The target is a bacterial HTH arsR-type domain-containing protein.

Target sequence: MESPLHRFKAEFFKALGHPVRLAILDALREGEMSVGRLAEELGLEQPSISQQLSVLRQRGFVETRKEGTSIYYRTADPKVYAFLDLGRAIFERQLKTQSDLLSELQESSPQS

Starting nanobody, numbered sequentially along the chain: QVQLQESGGGLVQPGGSLRLSCAASGFSIPYFYLSWVRQAPGEGREWVSSITARGGSTYYADSVKGRFTIARDNVKNTLYLLMDSLKSDDTAVYYCARSFDFWLSDEETYWGQGTQVTVSS

Nothing here is measured in an assay; all structures and effects on binding are model predictions.

The double change Tyr31→Trp and Phe102→Tyr probably impairs binding relative to the starting nanobody, which remains the reference. There, Tyr31 in CDR1 lies against target Asp26, Ala27, Glu41 and Leu42, while Phe102 in CDR3 meets target Phe91 and Leu95. The mutant cannot be placed reliably, so its contacts are unknown, and neither change can be blamed alone.

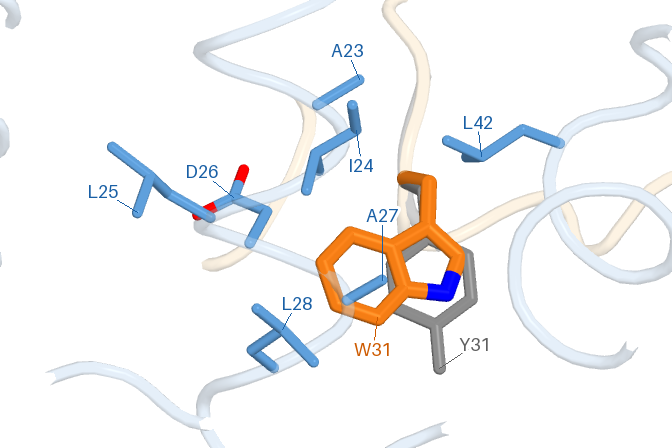
Tyr31→Trp is overlaid on the reference pose near target Asp26, Ala27 and Leu42, with the old side chain gray, the new one orange and target residues blue. Each close-up shows one of several predicted models, with close polar atoms joined by dashes; some don't hold up in repeat predictions, and the text doesn't count them.

Introduced into the reference, Asp106→Pro and Glu108→Tyr produce a large predicted gain in binding. In CDR3, position 106 has no lasting contact before or after. Glu108 only grazes target Leu44, whereas Tyr108 rests on target Pro19 and Val20. An aromatic ring plausibly suits this nonpolar patch better than a carboxylate, though proline may also help by stiffening the loop. Both changes enter the reference.

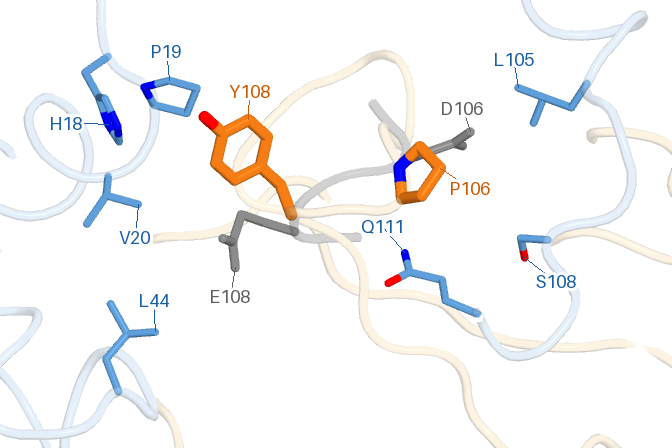
Asp106→Pro and Glu108→Tyr are shown with target His18, Pro19, Val20 and Leu44.

It would seem that Tyr31→Asn with Trp103→Ala leaves predicted affinity far lower. The pair strips away the CDR1 ring beside target Ala27 and Leu42 and the CDR3 ring against target Leu95 and Leu102. Lost hydrophobic surface is a likely cause, but no dependable pose is available to confirm it. Neither change is kept.

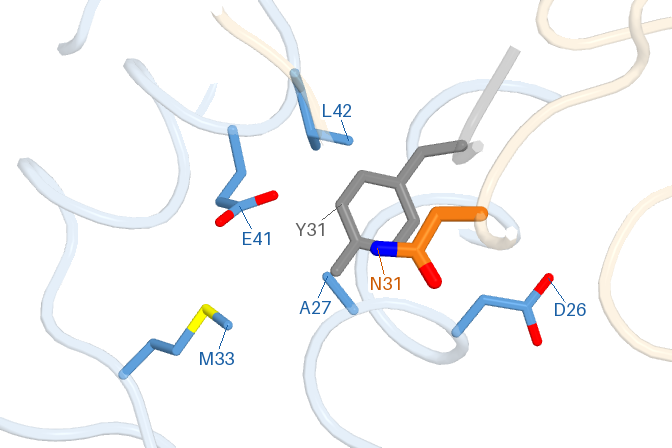
Tyr31→Asn is shown with target Asp26, Ala27, Glu41 and Leu42.

Trp103→Met, compared with the reference, is predicted to reduce affinity. The methionine touches target Leu101 and Leu105 in place of Leu95 and Leu102, suggesting that a flexible chain covers this leucine-rich surface less well than a ring. A close approach of like charges, binder Asp62 and target Asp100, also disappears, apparently without compensating. Tryptophan stays.

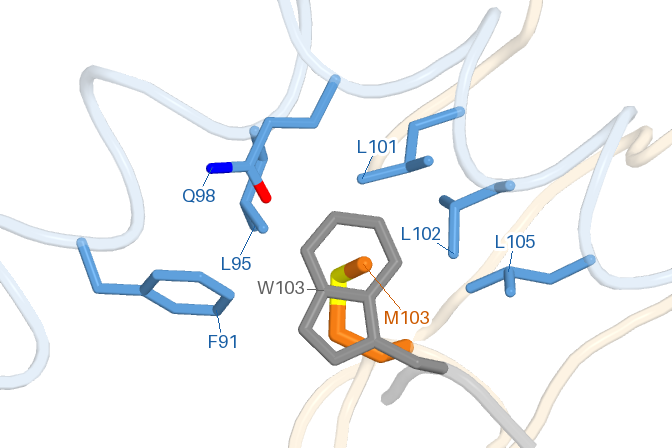
Trp103→Met is shown among target Leu95, Leu101, Leu102 and Leu105.

For Phe27→Leu with Ser28→Met, the computed effect is strongly unfavorable for binding. In CDR1, Phe27 leans on target Leu42, and Ser28 hydrogen-bonds to target Glu41, including backbone to backbone. Leu27 merely skims this surface, and Met28 touches Glu41 without those bonds. The loop seems to lose both packing and polar anchoring, and the pair is dropped.

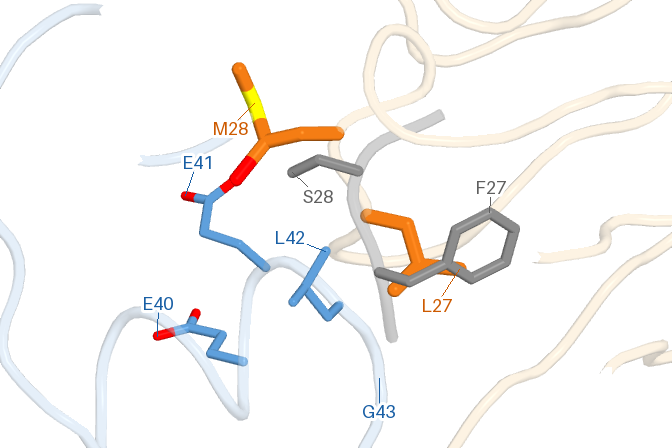
Phe27→Leu and Ser28→Met are shown beside target Glu40, Glu41, Leu42 and Gly43.

The model estimates that Leu104→Trp greatly diminishes binding. Leu104 in CDR3 has no persistent partner, while tryptophan reaches target Leu102 and Leu105. Binder Arg45 and Tyr59 gain hydrogen bonds to target Gln106 and Glu92, respectively, but binder Phe102 and Trp103 both lose target Leu102. The bulky ring may displace its neighbors, and it is not kept.

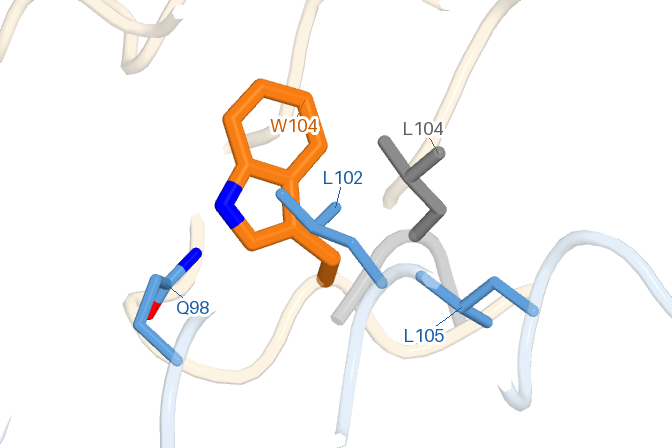
Leu104→Trp is shown with target Gln98, Leu102 and Leu105.

Glu107→Asp is expected to impair binding severely. The change shortens a CDR3 side chain while preserving its charge, and neither residue holds a stable contact with the target. The contacts do not explain this result. Glutamate stays.

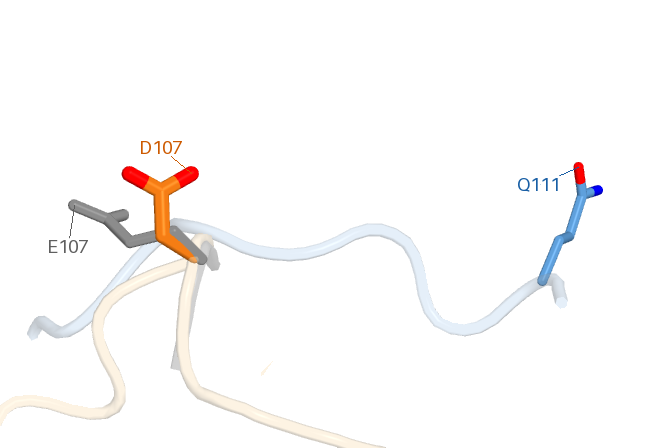
Glu107→Asp is shown with target Gln111.

Introduced together, Tyr31→Arg and Tyr59→Met produce a large predicted loss in binding. Tyr31 normally covers target Ala27 and Leu42 beside acidic Asp26 and Glu41, and Tyr59 in CDR2 sits on target Leu95. Arginine might seem suited to those acids, but both replacements trade a flat ring for a flexible chain. The mutant's pose is too uncertain to reveal the cause, and the reference stands.

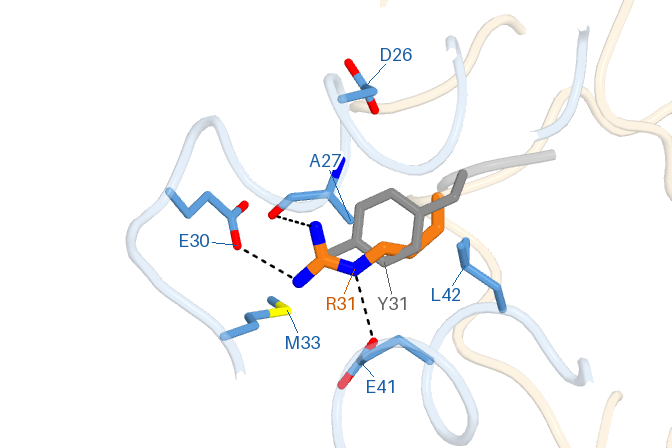
Tyr31→Arg is shown with target Asp26, Glu30, Glu41 and Leu42.

Tyr59→Trp with Asp101→Lys would seem to leave modelled affinity much lower. Trp59 keeps target Leu95 and adds Glu92, while Lys101 in CDR3 settles against target Pro19, which aspartate scarcely reaches. Binder Arg54 gains a salt bridge to target Glu30, but binder Trp47 and Trp103 lose target Ser103 and Leu102, respectively. These mixed shifts do not clearly account for so large a loss. Both changes are discarded.

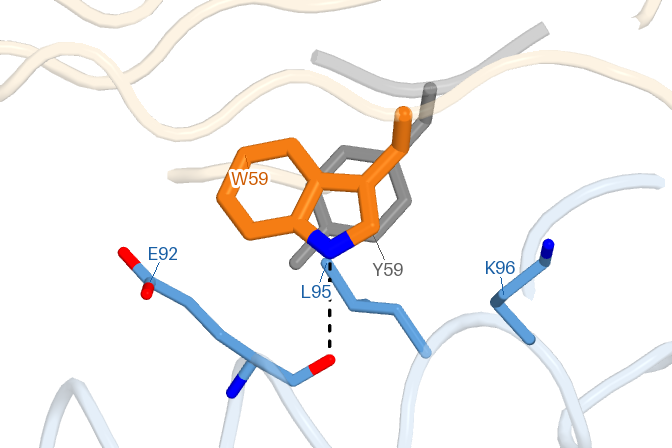
Tyr59→Trp is shown with target Glu92, Leu95 and Lys96.

Against the reference, Phe100→Trp is predicted to reduce affinity. Either ring at this CDR3 position contacts target Pro19, Val20, Ala23, Leu42 and Leu44, so the larger one finds no new partner. Binder Arg54 again bridges to target Glu30, and binder Trp103 loses target Leu102. The hydrophobic pocket may already be well filled by phenylalanine, which is retained.

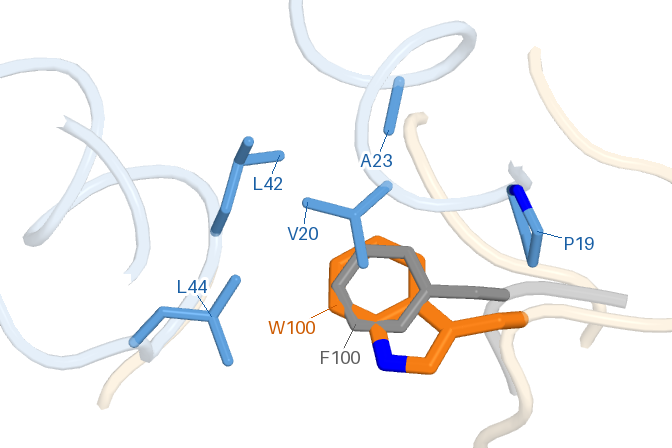
Phe100→Trp is shown among target Pro19, Val20, Ala23, Leu42 and Leu44.

For Pro30→Lys with Trp103→Tyr, the computed effect is favorable for binding. Pro30 in CDR1 only brushes target Asp26, whereas Lys30 forms a salt bridge with target Glu30. The ring at binder position 103 moves from target Leu95 and Leu102 to Phe91. Binder Arg54 also pairs with Glu30, and binder Arg98 hydrogen-bonds to the backbone of target Leu42. Charge pairing and aromatic packing may both contribute, and this mutant becomes the reference.

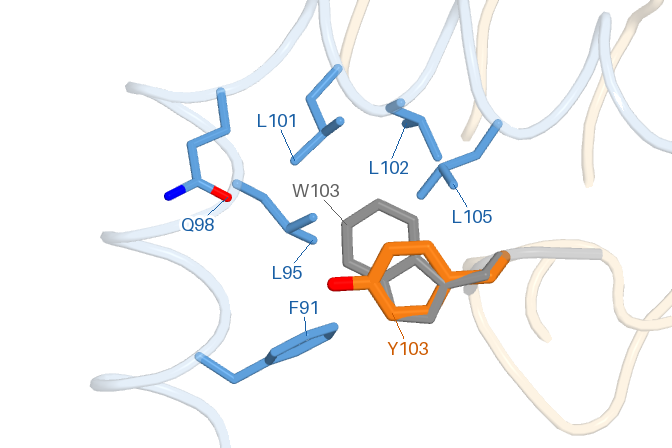
Trp103→Tyr is shown with target Phe91, Leu95, Leu101 and Leu102.

By the model's estimate, Phe100→Asn sharply diminishes binding. The small polar side chain gives up the hydrophobic pocket, keeping only a glancing contact with target Pro19. The nanobody shifts, losing the packing of its Ser28 and Tyr59 against target Glu41 and Leu95, and the hydrogen bond from its Ser57 to target Glu92. Phe100 appears to anchor the whole pose, and it stays.

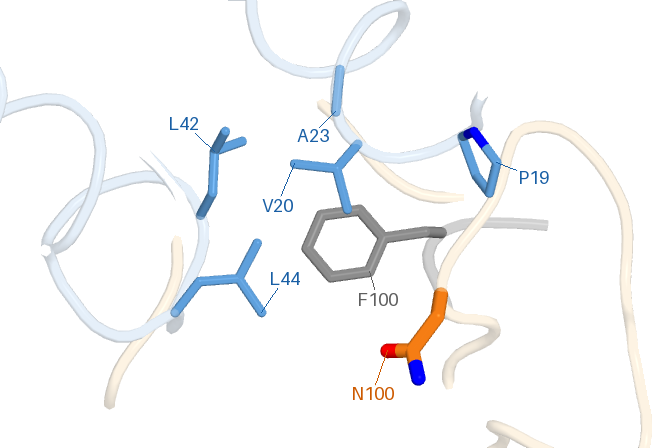
Phe100→Asn is shown among target Pro19, Val20, Ala23, Leu42 and Leu44.

Arg54→Val probably makes little difference to modelled binding. Arg54 in CDR2 forms salt bridges with target Asp26 and Glu30 and hydrogen-bonds to the Asp26 backbone, but also lies against positively charged target Arg29. Valine simply rests against target Asp26 and Arg88. Relief of repulsion and new packing may offset the lost polar bonds. The reference keeps arginine.

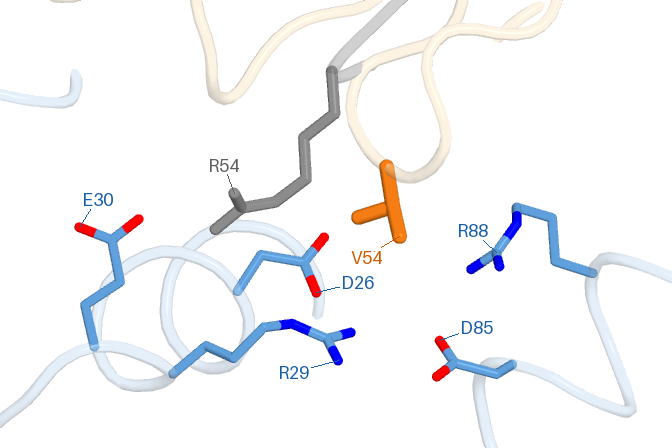
Arg54→Val is shown with target Asp26, Arg29, Glu30 and Arg88.

Placed in the reference, Arg54→Gly and Tyr103→Ile produce a predicted loss in binding. Glycine keeps none of arginine's contacts, and isoleucine leaves target Phe91, only grazing target Leu105 and Gln106. Since valine is tolerated at binder position 54, the missing ring is a plausible cause, although glycine also lacks valine's packing. Neither change is adopted.

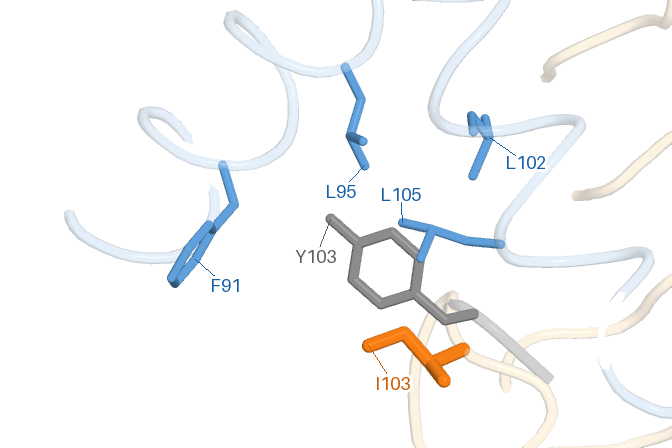
Tyr103→Ile is shown with target Phe91, Leu95, Leu102 and Leu105.

It would seem that Arg54→Glu with Phe102→Thr leaves predicted affinity lower. Glu54 bridges to target Arg88 but sits near acidic target Asp26 and Asp85, and binder Lys30 loses its bridge to target Glu30. Thr102 still meets target Phe91 and Leu95, with less nonpolar surface to offer. Repulsion, poorer packing or both could be responsible, and the reference is unchanged.

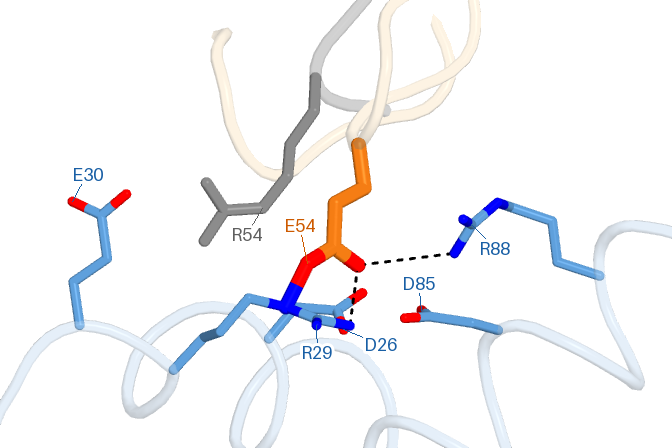
Arg54→Glu is shown with target Asp26, Glu30, Asp85 and Arg88.

Ala53→Pro, compared with the reference, is predicted to enhance affinity. Both residues at this CDR2 position make only marginal contact with target Asp26. Elsewhere, binder Tyr103 gains target Leu101, and binder Tyr108 gains target His18. The benefit therefore looks indirect, perhaps arising from a stiffer loop that adjusts how the nanobody sits. The change is kept.

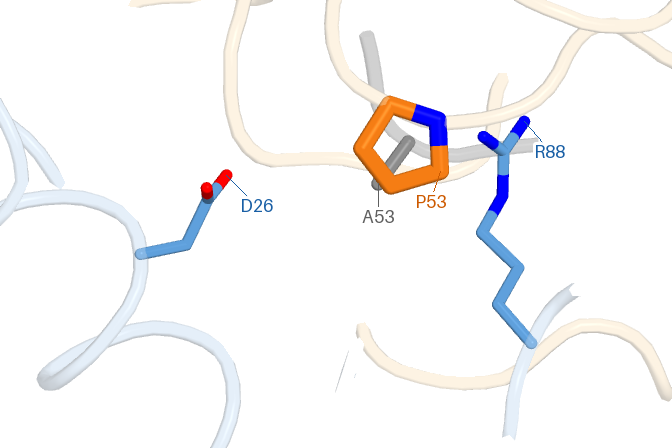
Ala53→Pro is shown with target Asp26 and Arg88.

The best design carries Pro30→Lys, Ala53→Pro, Trp103→Tyr, Asp106→Pro and Glu108→Tyr. It is predicted to bind far better than the starting nanobody, through a confidently modelled interface.

Final sequence: QVQLQESGGGLVQPGGSLRLSCAASGFSIKYFYLSWVRQAPGEGREWVSSITPRGGSTYYADSVKGRFTIARDNVKNTLYLLMDSLKSDDTAVYYCARSFDFYLSPEYTYWGQGTQVTVSS

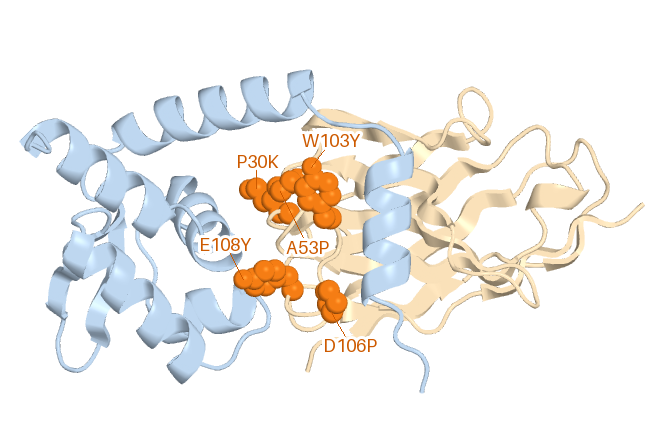
The final complex is shown with the target pale blue, the binder pale orange and the side chains that differ from the start as orange spheres.

The predictions favor a binder that lays aromatic rings on two hydrophobic areas of the target. On the first, binder Phe100 fills the pocket formed by target Pro19, Val20, Ala23, Leu42 and Leu44, flanked by binder Tyr108, Tyr31 and Phe27. On the second, binder Tyr59, Phe102 and Tyr103 together cover target Phe91, Leu95 and Leu101. The favored polar contacts are hydrogen bonds from a small residue, binder Ser28, to target Glu41, and a positive charge at binder position 30 facing target Glu30. Proline is favored at binder position 53 and accompanies a gain at 106, while position 54 accepts arginine or valine.

The predictions disfavor a larger ring or a small polar residue at binder position 100, nonaromatic residues at 103, tryptophan at 104 and, for unclear reasons, aspartate at 107. Replacements at 27, 28, 31, 59, 101 and 102 also fare poorly, though each is tested only in a pair. Extra contacts alone do not ensure better predicted binding, particularly when existing packing is lost.